Designing a minibinder against the antitoxin AbiEi

The target is AbiEi, a bacterial transcriptional regulator and the antitoxin of a type IV toxin-antitoxin system. Its binding site is mostly helical, with nonpolar side chains alongside polar and charged ones.

Target sequence, possibly a single domain: MYYFLHREISMNTLPETILQQARSLQEGGILSPREFLHLGSRSAVDQAFSRLAKAGRLLRVARGTYAIPVSSRFGSRAPAPEKVIRALAEQSGEIVVPHGASAANVLGLTQQVPIREVYLTSGRTRKLKLGRSEVLIKHAPRWMLALGTRPAGAAVRALAWIGPTHAGKSLASLRRILPLPEWQALISARATLPGWMAQAIGEEAARG

Starting binder, 78 residues in three helices: SEARERWRRRLERALALHERLAAIIRRGEEITDSEWAFAMLLYLLIVAERRQAEGDPELERELERLERLMREIKRGYQ

Predicted starting complex, target first:
Amino acid sequence: MYYFLHREISMNTLPETILQQARSLQEGGILSPREFLHLGSRSAVDQAFSRLAKAGRLLRVARGTYAIPVSSRFGSRAPAPEKVIRALAEQSGEIVVPHGASAANVLGLTQQVPIREVYLTSGRTRKLKLGRSEVLIKHAPRWMLALGTRPAGAAVRALAWIGPTHAGKSLASLRRILPLPEWQALISARATLPGWMAQAIGEEAARG
Amino acid sequence: SEARERWRRRLERALALHERLAAIIRRGEEITDSEWAFAMLLYLLIVAERRQAEGDPELERELERLERLMREIKRGYQ
């Protein structure tokens, strides 16, 4: 009975099977042709994805990667970038964090920054196109990502940008502005950081 | 000097950002992780060159204002 019912569902066209899986995804969910190679040749699966994208049923965000348009009674749009990034991270096992300083840069207080966001990843550098927006995902070493998006993690990335010359003054400032749990997290993580950072953190922590 | 003028312009931009974030916090709303990270980096870059304010009471007051805004943002993030 189960085999027969499964085969009846499997008699749906390849595009309909792809769309059926797409409907099970939350906003920002992604699909790859490689997930459907049990249902057809690479060529047939690629054609199905291409046709669905041309029909507006899927959005090609990068080679081999498709997102699902968000439908409303007012039309359709690309999913929110942060949700696509979350889905990519969950699917790949990559660590992905926003690079707020890079997206706006030190001078990015202007409203004229390019239409793109920058994220850092443990994986490969790549770009995504989400409607009219572009997202840059740049590779970074693991220690830069280890504390994630929390303030202590942002502090590590800020220290990396500032460099060792001003580390002592920067750590004194960070001790003042970080919430206590975040300062403690920075201390606890220092063994995973570059030697000059670990030293500067330890020196500031040792002060009264 | 050219270095002081460049630093002064960065301080103005930092104050504008920190004022906006502090206002969000005062309304009882949250700021994003990206906004927090950017505010912290800009604050650190400004204070690393705090010597640019020496001898100028107006710049010293503006720098102290930035310090207060950063503490306000810190309290709201807890």

Every structure and binding outcome here comes from prediction, and none is measured. Each round makes changes to the current lead, the best binder so far.

Round 1. In helix 2, binder L41 touches target A101 and A158, and binder L45 touches target W161. What do L41F and L45K mean for target engagement?

Result: Probably no change, so the start remains the current lead. F41 meets target G100, R157, A158 and W161, while K45 still reaches W161, perhaps through its hydrocarbon stem.

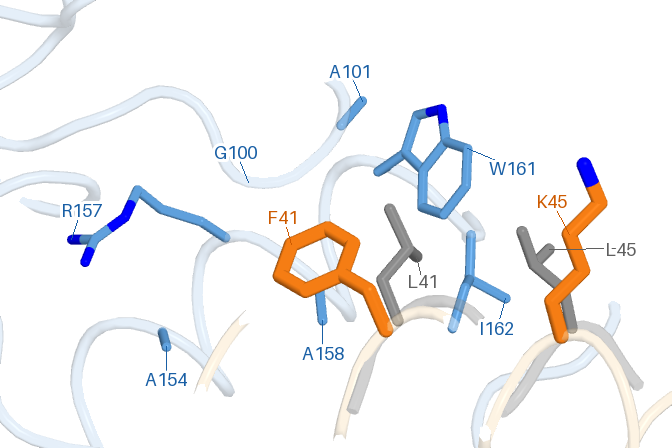
L41F and L45K near target A158 and W161, with old side chains gray, new ones orange and target residues blue. Here and below, any dashes link polar atoms that lie close in one sampled model; only those that persist from model to model count as bonds in the text.

Round 2. Binder R10 rests on target L107, and binder L42 grazes target V106. In which direction do R10V and L42K push binding?

Result: Downward, by prediction, with no reliable bound arrangement. A shorter side chain at 10 or a new charge at 42 may suit this nonpolar patch poorly.

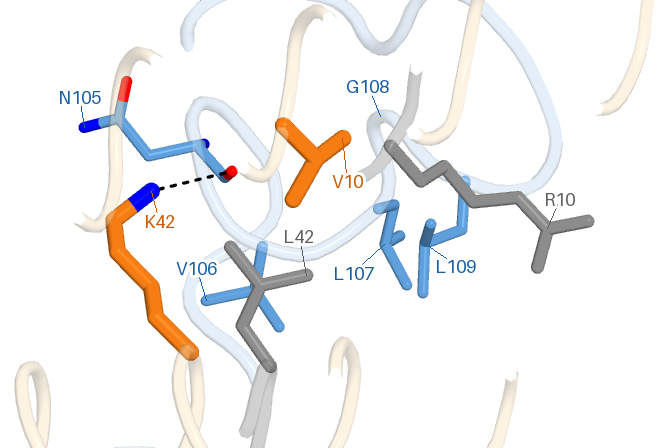
R10V and L42K near target V106 and L107.

Round 3. Binder M40 sits among target A154, A155, L174 and I177. Binder K74 lies along target I177 to P179 and hydrogen-bonds to the R176 backbone. Suppose M40R and K74G are introduced: what happens to binding?

Result: It would probably weaken greatly, and no convincing complex forms. Arginine may bury a charge, while glycine removes packing and may loosen helix 3.

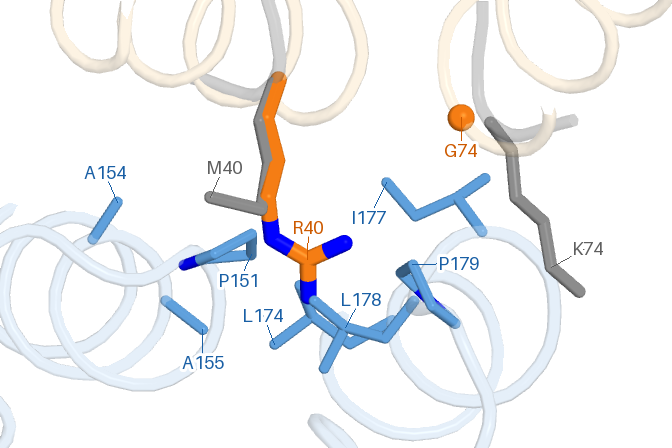
M40R and K74G overlaid on the earlier design's pose, near target A154, L174 and P179.

Round 4. Binder D33 brushes target T149, and binder M40 occupies that same nonpolar cluster. What follows for engagement from D33H and M40F?

Result: Probably far weaker engagement, without a dependable pose. A rigid ring may not fit where flexible methionine does, though D33H could contribute.

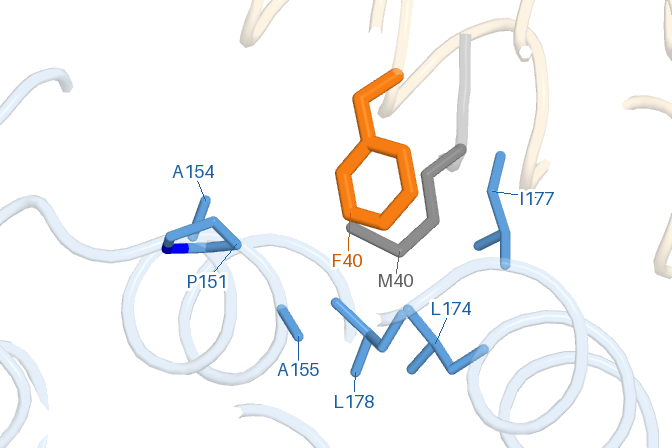
M40F near target A154, A155, L174 and I177.

Round 5. Binder Y77 leans on target P151 and P179, while binder D33 skims target T149. Which way do D33F and Y77F move binding?

Result: Steeply downward in the prediction, leaving the binder's placement uncertain. Both changes remove polar groups, but the contacts do not explain so large a loss.

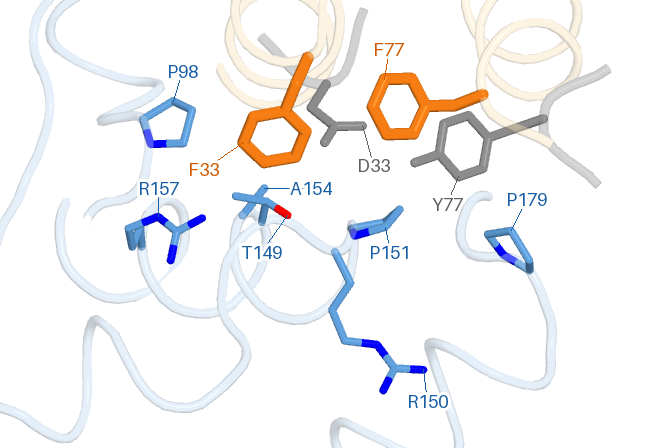
D33F and Y77F near target T149, P151 and P179.

Round 6. Binder R13 touches target L109, and binder K74 spans target R176 to P179. What would R13F and K74F do to binding?

Result: Probably little at all. F13 has no lasting contact. F74 loses the backbone hydrogen bond but adds target P151, suggesting that nonpolar packing can compensate.

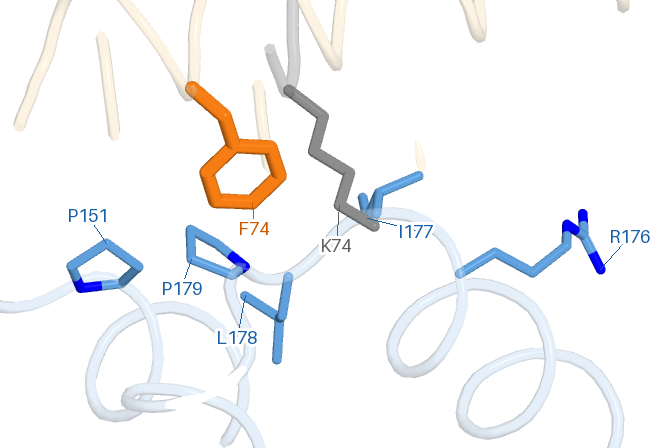
K74F near target P151, I177 and P179.

Round 7. Binder L44, in helix 2, nestles against target I162 and L174. What is the consequence of L44Y for engagement?

Result: Probably much weaker engagement, with no trustworthy pose. This change acts alone, and tyrosine is likely too bulky or too polar for the space leucine fills.

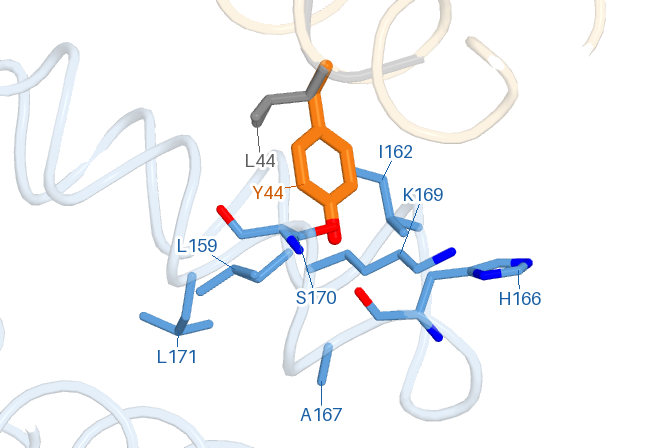
L44Y overlaid on the earlier design's pose, near target I162, H166 and S170.

Round 8. Binder R20 has no consistent target partner, while binder L44 meets target I162 and L174. Where do R20D and L44F send binding?

Result: Far downward, as modelled, again with no settled complex. Phenylalanine lacks tyrosine's hydroxyl, so ring bulk is the likelier shared problem, although R20D is not ruled out.

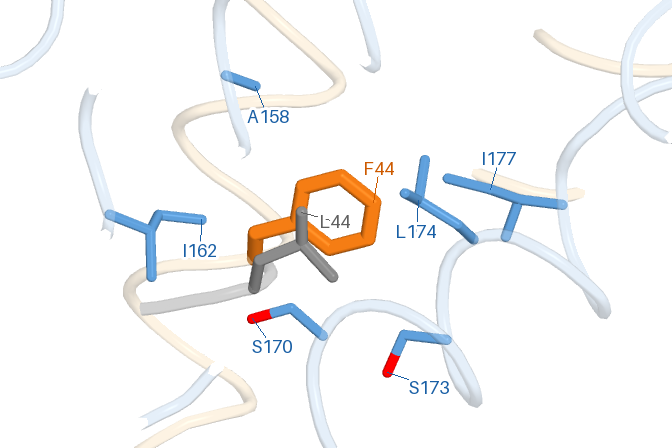
L44F near target I162, S170 and L174.

Round 9. Binder F38, in helix 2, contacts target A104, N105, V106 and L109. Suppose F38A is introduced: how does binding respond?

Result: It would likely improve greatly, and this variant becomes the current lead. A38 touches target A103, and binder L41 gains target W161. The smaller side chain plausibly lets the helix seat better, so a residue with many neighbors can still be an obstacle.

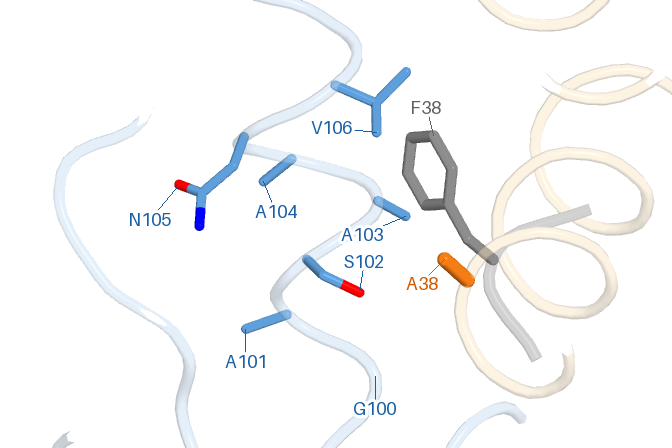
F38A near target A103, A104 and V106.

Round 10. Binder R13 now touches target V106 and L107, hydrogen-bonding to the latter's backbone. Binder K74 bonds to the target R176 backbone and touches I177 and P179. How do R13E and K74V affect engagement?

Result: Probably stronger engagement, and both are carried forward. E13 only grazes target L107, V74 rests on target P151 and P179, and binder D33 and W36 gain hydrogen bonds to target E82 and T149, respectively. Valine may suit the nonpolar proline rings, but neither change is tested alone.

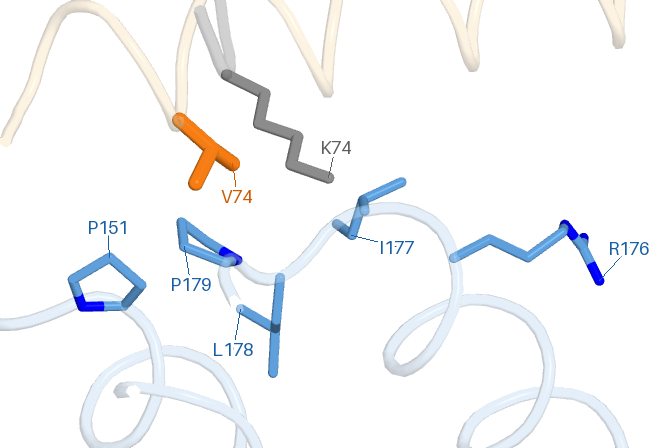
K74V near target P151 and P179.

Round 11. Binder L17 touches target L107, while binder R71 touches target I177 and bonds to the R176 backbone. In which direction do L17F and R71A push binding?

Result: Nowhere; predicted binding stays put, as does the current lead. F17 loses steady contact and A71 keeps only target I177, so the hydrogen bond appears dispensable.

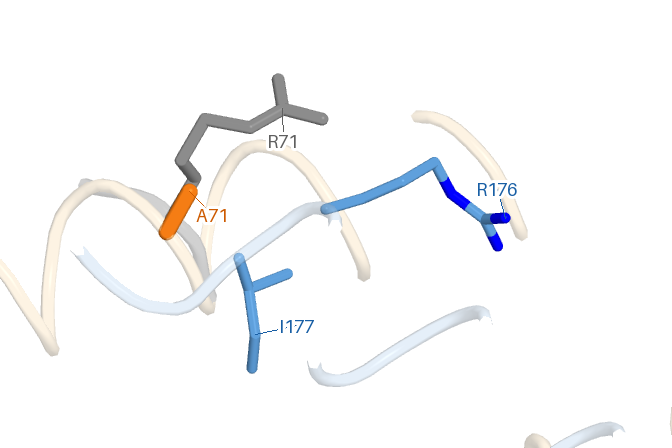
R71A near target R176 and I177.

Round 12. Binder Y43 lies against target S173 and I177, and binder Y77 now just reaches target T149. What would happen to binding with Y43F and Y77E?

Result: Probably little change, and neither is kept. F43 retains both partners, suggesting that the ring suffices without its hydroxyl. E77 makes no stable contact.

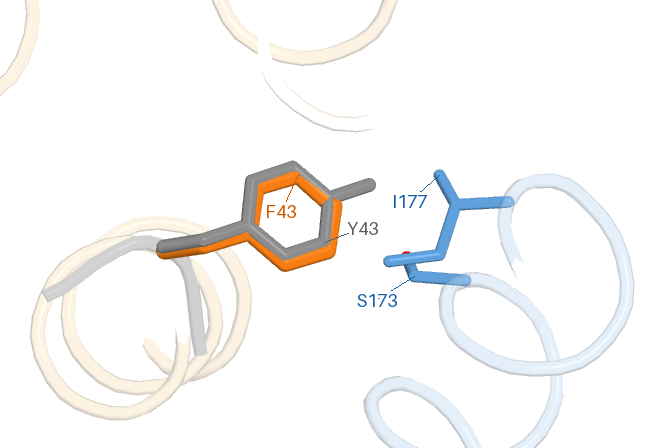
Y43F near target S173 and I177.

Round 13. Binder R51 lacks a regular target partner, and binder V74 sits on target P151 and P179. What do R51F and V74A mean for engagement?

Result: Probably no change, so the current lead stands. F51 finds no steady partner either, and A74 only brushes target I177 and P179. Binder Y77 picks up target P151, perhaps offsetting the lost packing.

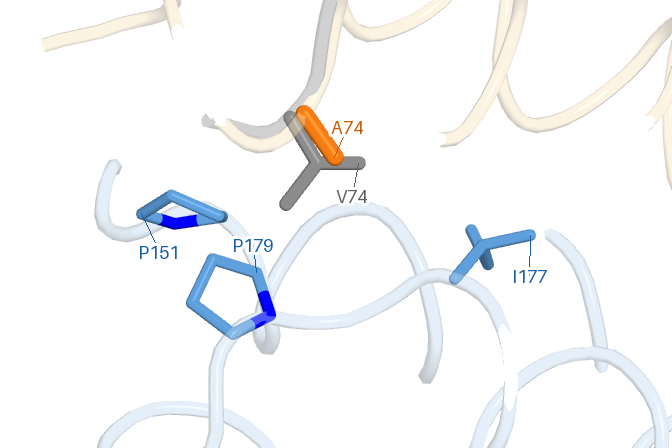
V74A near target P151, I177 and P179.

Round 14. Binder E13 skims target L107, and binder M70 touches target I177. Which way do E13V and M70W move binding?

Result: Sharply downward, by prediction. V13 meets target G108 and W70 keeps target I177, but binder M40 loses I177 and binder W36 loses its bond to target T149. Bulky tryptophan may displace helix 2, though valine could share responsibility.

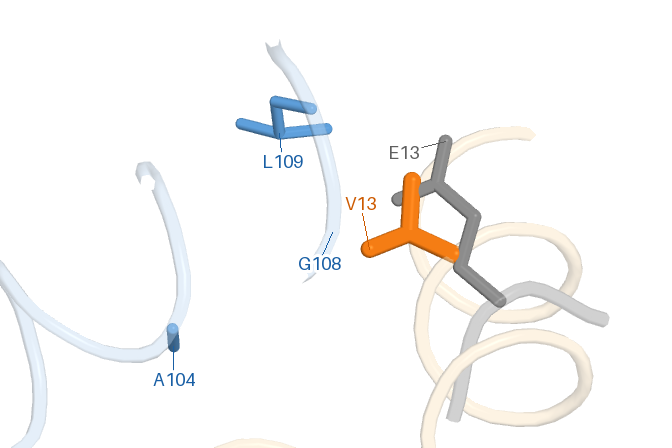
E13V near target A104, G108 and L109.

Round 15. Binder L41 contacts target G100, A101, A158 and W161. Binder A48 touches target H166 and hydrogen-bonds to it through its own backbone. Suppose L41D and A48T are introduced: what happens to binding?

Result: It would probably weaken severely, and no clear pose emerges. Burying aspartate's charge is a likely cost, since nonpolar phenylalanine is tolerated there in round 1. Branched threonine may also crowd target H166.

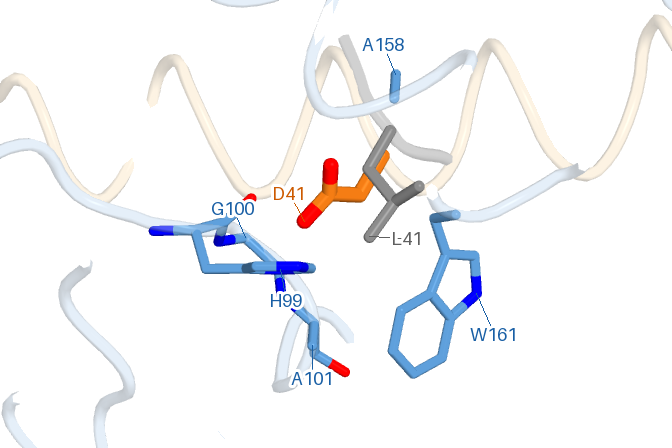
L41D overlaid on the earlier design's pose, near target A101, A158 and W161.

Round 16. Binder E13 lightly touches target L107, while binder W36 rests on target P151 and A154 and bonds to the T149 backbone. What follows for engagement from E13R and W36F?

Result: Probably stronger engagement, making this the current lead. The restored R13 touches target V106 and L107 and bonds to the V106 backbone, and binder R10 regains target L107. F36 keeps target P151 and A154 without the hydrogen bond. Arginine's reach, the smaller ring or both may account for the gain.

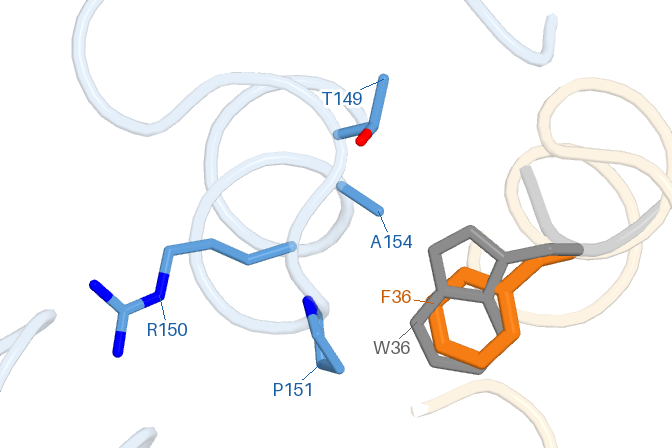
W36F near target T149, P151 and A154.

The best design overall comes from round 16 and differs from the start by W36F, F38A and K74V. It is predicted to bind far better than the start, with a confidently modelled interface.

Final sequence: SEARERWRRRLERALALHERLAAIIRRGEEITDSEFAAAMLLYLLIVAERRQAEGDPELERELERLERLMREIVRGYQ

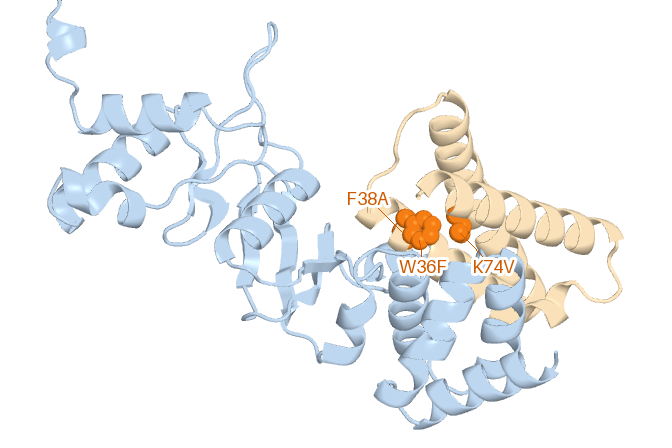
The whole final complex, with the target pale blue, the binder pale orange and side chains that differ from the start as orange spheres.

The predictions favor a binder whose helix 2 carries the interface with closely fitting nonpolar side chains: methionine at 40 against target A154, A155, L174 and I177, leucine at 41 against target A158 and W161, and leucine at 44 against target I162 and L174. The clearest preferences, each from a lone change, are alanine over phenylalanine at 38 and leucine over tyrosine at 44. Paired changes more tentatively support phenylalanine at 36 and valine at 74 beside the target's prolines, and arginine at 13 reaching target V106 and L107.

The predictions argue against aromatic rings at binder positions 38 and 44. With less certainty, because the changes come in pairs, they also disfavor charge at 40, 41 or 42, bulky rings at 40 or 70, and replacing binder D33.